A phenylalanine side chain, set on a beta strand among isoleucines and bordered by charged loops, marks the site studied here on an ImmA/IrrE family metallo-endopeptidase from Weissella muntiaci. The binder was a helical miniprotein of 68 residues.

Target sequence: MNLSYFQQEMYSQLSTIASRNGIEIIVVDRKDDEPDLAIAGDNIIFLNKNYVTSFSIVFRLAHELAHLLYGDLEDQKAYAFSPLSEKYEERRAHYGASKIIASIMYFDVPMYSRNYINFMGEFGLPSAFEDIVHEAIESV

Starting binder: SKRETLREVQALAEEVKDLPKSPEDREKFDLLRRLLDDADALLKLSDKDARRTFEIMRDFFREIAAAN

Co-folded model of the target and the binder:
């Protein structure tokens, strides 16, 4: 797991957000096709360090966090990292993840200096994410 | 069934509870043990999600057992 300094700092800040919200991150050593998994009611994220995908591990963590932070309170539910799903809960998590990351990345950065192309490139987001990333960057 | 699998994972956790030696493995074991103690919540998961969760935990405990 060789993260750039920027990615390491982002991961650390996401870990702090998780801890402050009672969410435990458990790094697991699973097969390279097993996506990450968040368990709602129990506030646990299983993050598979071997998962092979174009999405940065930082975005994957933020996505599972968004499920737990913005999801329904009563449902005991598990969320697998499912970036191509059209379900409302996945779209909510895409937006929530982008907002969380943007709020960290663009802290004290004026709007005219924010660049959605750099954002998408940094986290390995496909072009289908463009509109949601735009909205997230402008909302923080 | 979910209940049978849960009992198997709980039994395995009990079998290996004193084996983790590193602080990292001890911490992961303790977190998974707390999750297993919340049995009612785990049983409310769908069959698919519960089995994925149980597989992750079981494989961790089996790795602990195999290392000792």
């Amino acid at each position: 797991m060789n993260l750039s300094y920027f990615q390491q700092e982002m991961y650390s800040q996401l870990s702090t957000i998780a801890s402050r919200n009672g969410i435990e991150i458990i790094v697991v050593d699973r097969k390279d096709d097993e996506p990450d998994l968040a368990i709602a009611g129990d506030n646990i994220i299983f993050l598979n360090k071997n998962y092979v995908t174009s999405f940065s591990i930082v975005f994957r963590l933020a996505h599972e966090l968004a499920h737990l932070l913005y999801g329904d309170l009563e449902d005991q539910k598990a969320y697998a990292f499912s970036p191509l799903s059209e379900k409302y809960e996945e779209r909510r998590a895409h937006y929530g993840a982008s907002k969380i990351i943007a709020s960290i990345m663009y802290f004290d950065v004026p709007m005219y200096s924010r660049n959605y192309i750099n954002f998408m490139g940094e986290f390995g987001l496909p072009s289908a994410f463009e509109d949601i990333v735009h909205e997230a960057i402008e909302s923080v | 069934s979910k209940r049978e699998t849960l009992r198997e994972v709980q039994a395995l956790a009990e079998e290996v509870k004193d084996l983790p030696k590193s602080p990292e493995d001890r911490e992961k074991f303790d977190l998974l043990r707390r999750l297993l103690d919340d049995a009612d919540a785990l049983l409310k998961l769908s069959d698919k999600d519960a089995r994925r969760t149980f597989e992750i935990m079981r494989d961790f405990f089996r790795e602990i057992a195999a290392a000792n």

All structures and binding outcomes described here were computed, and none was measured. At the outset, binder helix 2 lay across target Ile26, Ile44 and Phe46, helix 3 and the following loop met target Gln76, and helix 4 reached target Arg30 and Leu37. Each round mutated the best design so far, called the reference, and was compared with it.

## Round 1: D38Y/A41R

Introduced into the starting design, D38Y/A41R produced a large loss in predicted binding. Binder Asp38, in a loop, had sat near the like charge of target Asp42, while Ala41 in helix 3 had touched target Gln76 and made a backbone hydrogen bond to it. The variant could not be placed reliably. Two bulky side chains may have crowded this edge, but their effects could not be separated.

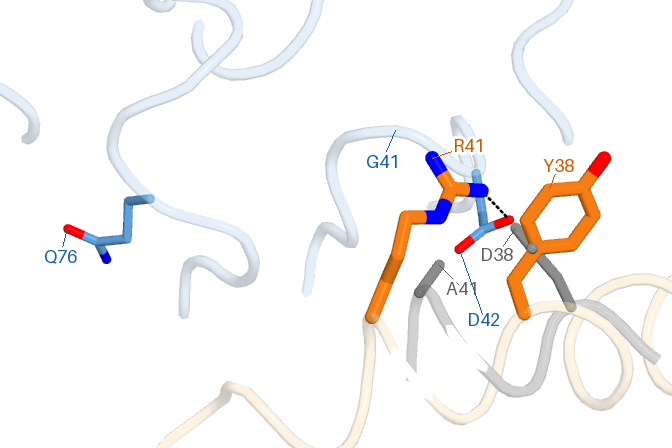
D38Y/A41R near target Gly41, Asp42 and Gln76, with old side chains in gray, new ones in orange and target residues in blue. Only one of the repeated predictions is pictured each time, with dashes for its possible hydrogen bonds; the text follows the consensus of the predictions, so the two can differ.

## Round 2: K44T

Predicted binding by the K44T variant trailed that of the reference. Lys44, in binder helix 3, had rested against target Gln76, whereas threonine made no lasting contact. The shorter side chain probably lacked the reach.

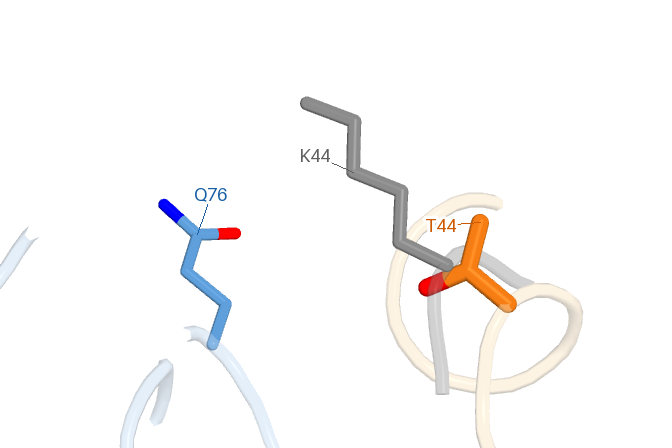
K44T beside target Gln76.

## Round 3: L42K

In the L42K variant, the modelled interaction was weaker than in the reference. Binder Leu42, in helix 3, had only grazed target Asp42 and Gln76, and lysine formed a salt bridge with that aspartate. Binder Glu55 gained a backbone hydrogen bond to target Arg30, but Lys28 lost its bond to the backbone of target Val27. The new ion pair may have come at the cost of fit elsewhere.

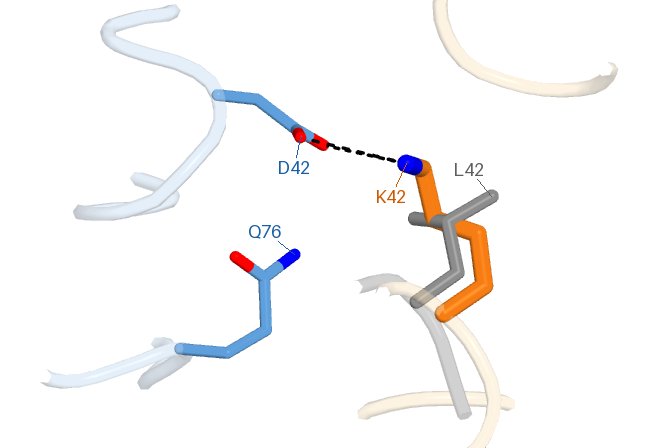
L42K with target Asp42 and Gln76.

## Round 4: L32F

L32F weakened the predicted interaction. Leu32, in binder helix 2, had lain against target Phe46, and phenylalanine reached both Phe46 and Ile26. Binder Glu55 gained a salt bridge to target Arg30, while Lys44 left target Gln76. These contacts did not readily explain the loss.

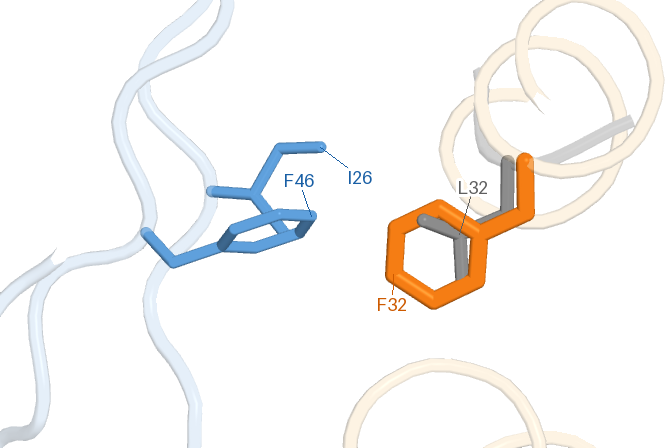
L32F with target Ile26 and Phe46.

## Round 5: D38Q/A41F

For D38Q/A41F, the calculation indicated severely impaired binding. Glutamine removed the binder's negative charge near target Asp42, and phenylalanine replaced the small alanine beside target Gln76. No dependable binding arrangement emerged. As in round 1, limited room at binder position 41 was a possible but unisolated cause.

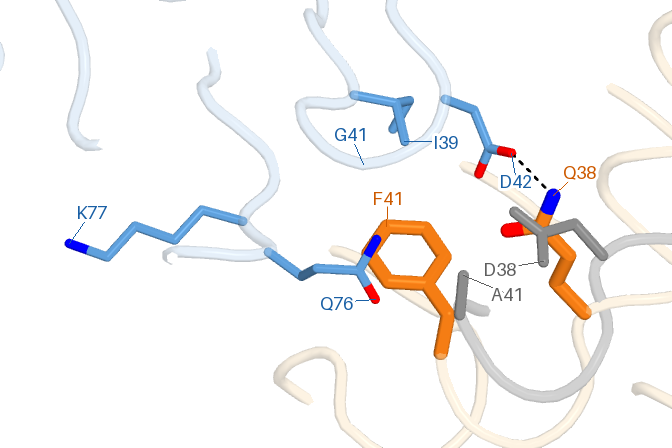
D38Q/A41F near target Ile39, Asp42, Gln76 and Lys77.

## Round 6: D38H/R52N

Placed in the reference, D38H/R52N caused a steep fall in predicted binding. Besides the loop aspartate, the binder lost Arg52 in helix 4, which had hydrogen bonded to the backbone of target Pro35 and leaned on Leu37. The variant's position was uncertain. Asparagine was perhaps too short to serve either role, though the histidine may also have contributed.

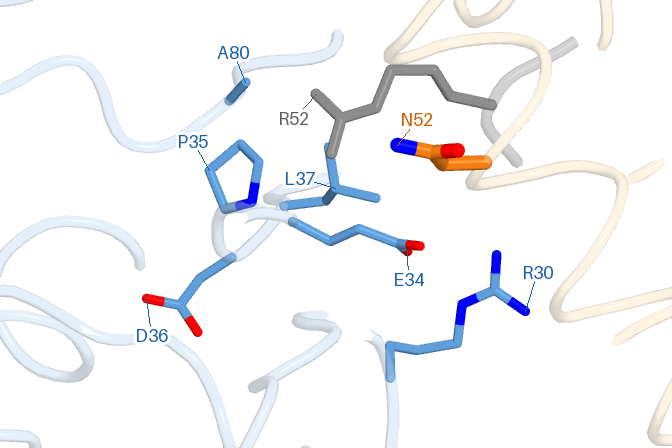
R52N near target Arg30, Glu34, Pro35 and Leu37.

## Round 7: L32K/D59E

Computed binding by L32K/D59E fell far behind that of the reference. Binder Leu32 had covered target Phe46, and Asp59, in helix 4, had formed a salt bridge with target Arg30. No reliable complex was obtained. Because glutamate preserved the charge, the likelier cause was lysine on a nonpolar surface, where its charged tip would be costly to bury.

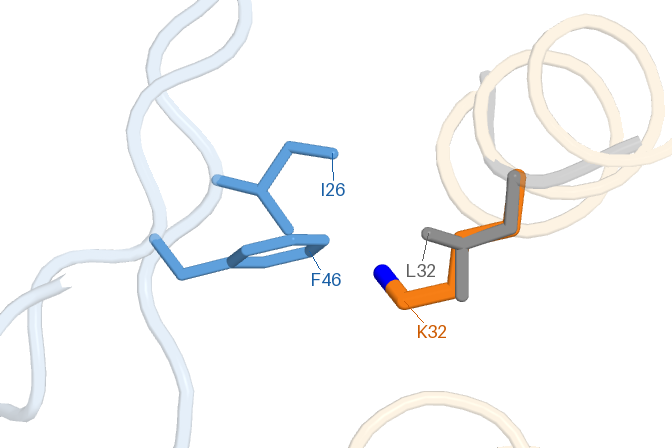
L32K, laid onto the earlier design's pose, with target Ile26 and Phe46.

## Round 8: L45K

With L45K, the predicted association was much weaker than in the reference. Leu45, in the binder loop after helix 3, had nestled against target Gln76 and Lys77. The lysine variant had no well-defined placement, possibly because it traded nonpolar contact for a positive charge beside target Lys77.

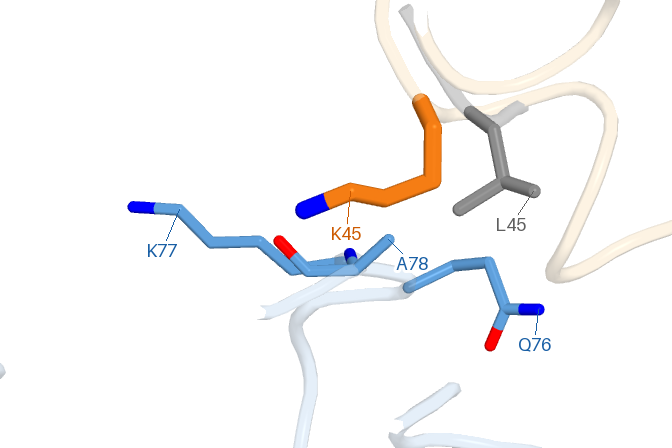
L45K, laid onto the earlier design's pose, with target Gln76, Lys77 and Ala78.

## Round 9: L31F/R52E

L31F/R52E greatly weakened the modelled interaction. Binder Leu31, in helix 2, had contacted target Glu24 and Ile26, and Arg52 had engaged target Pro35 and Leu37. The variant could not be positioned with confidence. The ring may have been too bulky for the strand surface, or the glutamate repelled by target Glu34. The starting design remained the reference.

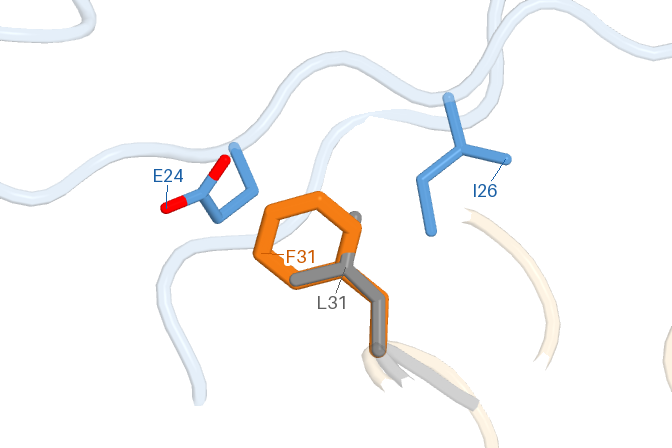
L31F, laid onto the earlier design's pose, with target Glu24 and Ile26.

## Round 10: E27R

For E27R, the calculation indicated greatly improved binding. Glu27, in binder helix 2, had made no lasting target contact. Arginine formed a salt bridge with target Glu24 and a hydrogen bond to the backbone of Ile25. Its long, positive side chain apparently suited both the acid and the strand's backbone. Binder Glu55 also paired with target Arg30, while Lys44 and Leu45 withdrew from target Gln76. This variant became the reference.

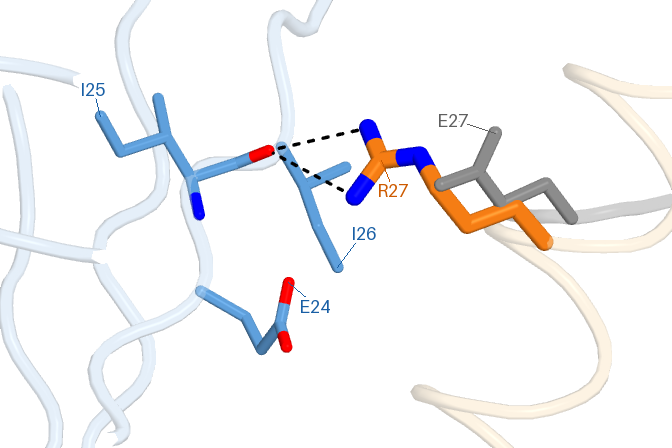
E27R with target Glu24, Ile25 and Ile26.

## Round 11: L31I/R34K

Introduced into the new reference, L31I/R34K produced a gain in predicted binding. At binder position 31, isoleucine kept leucine's contacts with target Glu24 and Ile26 and added Ile44, although binder Leu35 lost touch with target Phe46. Binder position 34, also in helix 2, made no steady contact as either arginine or lysine. A closer fit of the branched isoleucine was the plausible explanation, but it was not tested alone. Both mutations were carried forward.

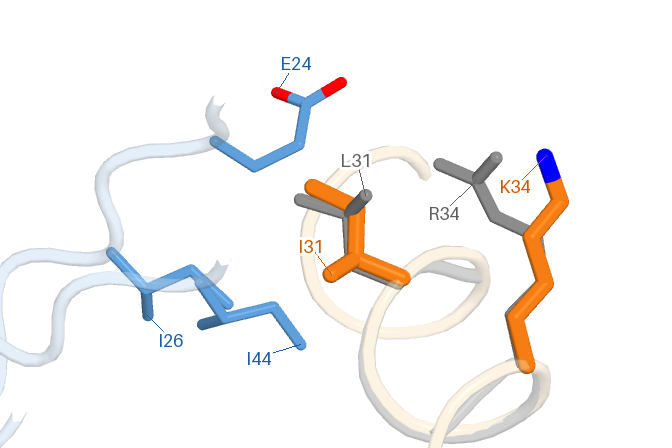
L31I/R34K with target Glu24, Ile26 and Ile44.

## Round 12: R52F/T53V

Predicted binding by R52F/T53V surpassed that of the reference. In binder helix 4, Arg52 had by now simply rested on target Pro35 and Leu37, whereas phenylalanine spread across target Arg30, Glu34, Leu37 and Phe46. Thr53 had only brushed target Leu37, Ile39 and Phe46, and valine settled against Phe46.

Binder Leu35 regained target Phe46, Asp49 moved from target Ala78 to Leu37, and Glu55 lay against target Arg30. Together, the mutations seemed to extend the nonpolar cover around Phe46, and both entered the reference.

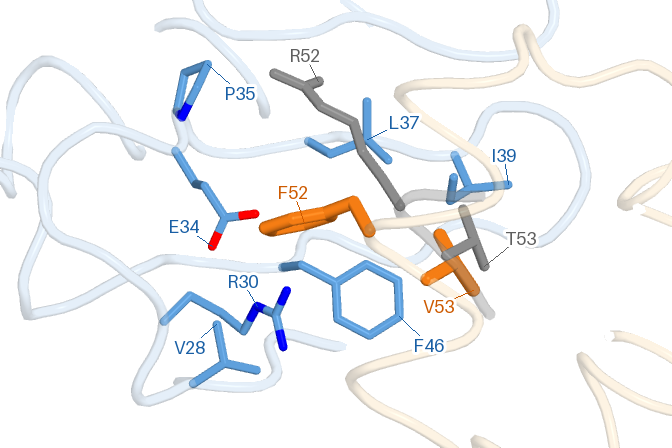
R52F/T53V with target Arg30, Glu34, Pro35, Leu37, Ile39 and Phe46.

## Round 13: L32K/D59S

In the L32K/D59S variant, the computed interaction was far weaker than in the reference. Binder Leu32 had been touching target Ile26 and Phe46, and Asp59 had been paired with target Arg30. No trustworthy placement was found. The result echoed round 7 in suggesting that lysine suited this patch poorly, although serine also removed the charge needed for the salt bridge.

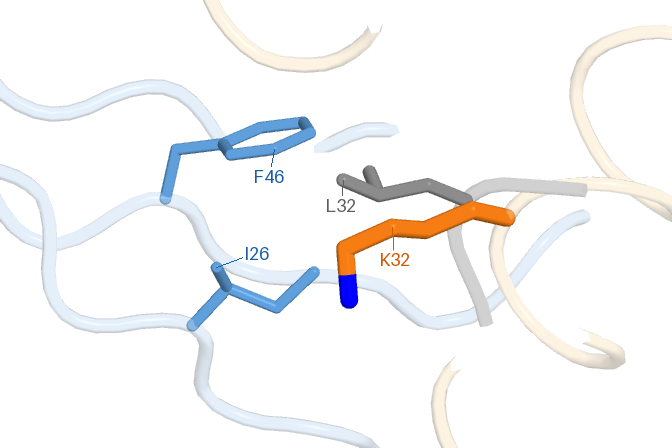
L32K with target Ile26 and Phe46.

## Round 14: R27Y/L35Q

R27Y/L35Q sharply weakened the predicted interaction. Binder Tyr27 hydrogen bonded to target Glu24 but lacked arginine's salt bridge and its bond to the Ile25 backbone. Leu35, in helix 2, had touched target Asp42, Ile44 and Phe46. Glutamine kept the first two and hydrogen bonded to Asp42, but missed Phe46.

Binder Leu32 also left target Ile26, while Lys28 recovered its bond to target Val27. The new hydrogen bonds were apparently poor substitutes for an ion pair and nonpolar burial.

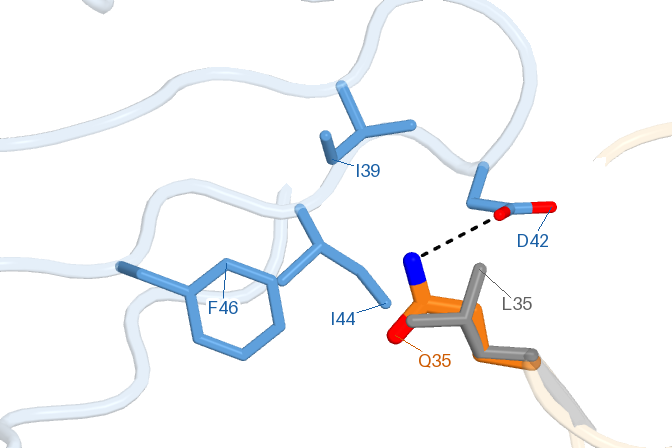
L35Q with target Ile39, Asp42, Ile44 and Phe46.

## Round 15: V53N

For V53N, the calculation indicated badly impaired binding. Binder Val53 had sat against target Phe46, and the asparagine variant had no reliable placement. An amide there probably gave up water without finding a polar partner. With the earlier threonine, this suggested a preference for a nonpolar, branched side chain.

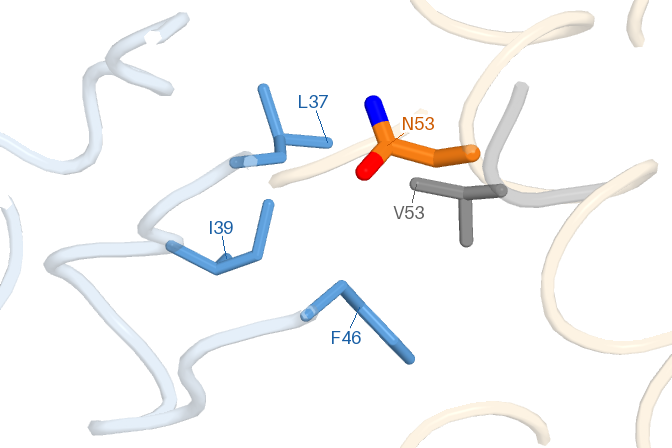
V53N near target Leu37, Ile39 and Phe46.

## Round 16: D38S/F52E

Introduced into the reference, D38S/F52E produced a loss in predicted binding. Binder Asp38 had touched target Asp42 despite their like charges, and serine made no steady contact. Binder Glu52 gave up phenylalanine's broad contacts and sat near the negative charge of target Glu34. Binder Leu35 left target Phe46, Asp49 shifted back to target Ala78, and Lys28 again bonded to target Val27. Losing the ring and adding repulsion seemed the likelier causes, though neither mutation was isolated.

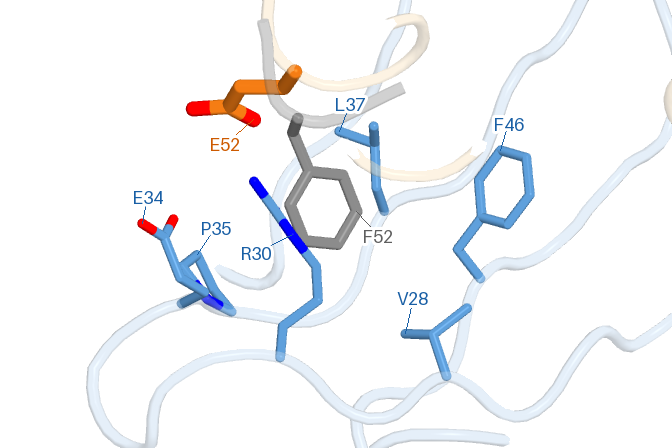
F52E with target Arg30, Glu34, Pro35, Leu37 and Phe46.

## The final design

The best design was that of round 12, carrying E27R/L31I/R34K/R52F/T53V. Its predicted binding far exceeded that of the starting design, and its interface was modelled with confidence.

Final binder: SKRETLREVQALAEEVKDLPKSPEDRRKFDILRKLLDDADALLKLSDKDARFVFEIMRDFFREIAAAN

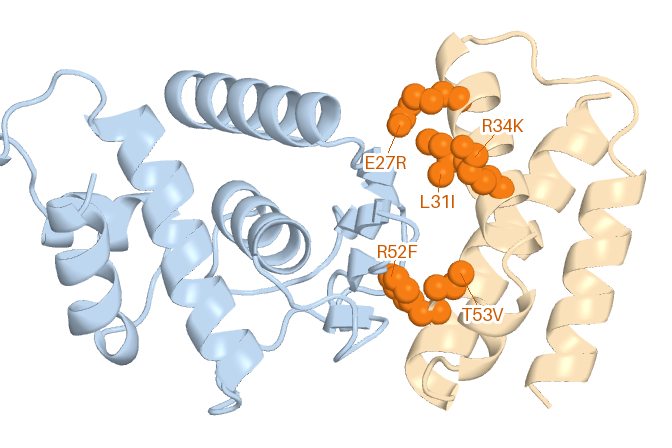
The whole final complex, with the target in pale blue, the binder in pale orange and side chains that differ from the start as orange spheres.

## What the target favored

The predictions favored a nonpolar center over target Ile26, Ile44, Phe46 and Leu37. Binder helix 2 supplied aliphatic side chains at 31, 32 and 35, and helix 4 supplied an aromatic ring at 52, valine at 53 and isoleucine at 56. Complementary charges flanked this center: binder Arg27 faced target Glu24, the clearest single gain, and binder Glu55 and Asp59 faced target Arg30.

The predictions disfavored phenylalanine at binder position 32, asparagine at 53 and, in the starting design, lysine at 42 or 45 and threonine at 44. Paired mutations also cautioned, less directly, against bulk at 31 or 41, lysine at 32, glutamine at 35, and asparagine or glutamate at 52. Replacing Asp38 never improved the prediction despite its nearness to target Asp42, although it was never changed alone.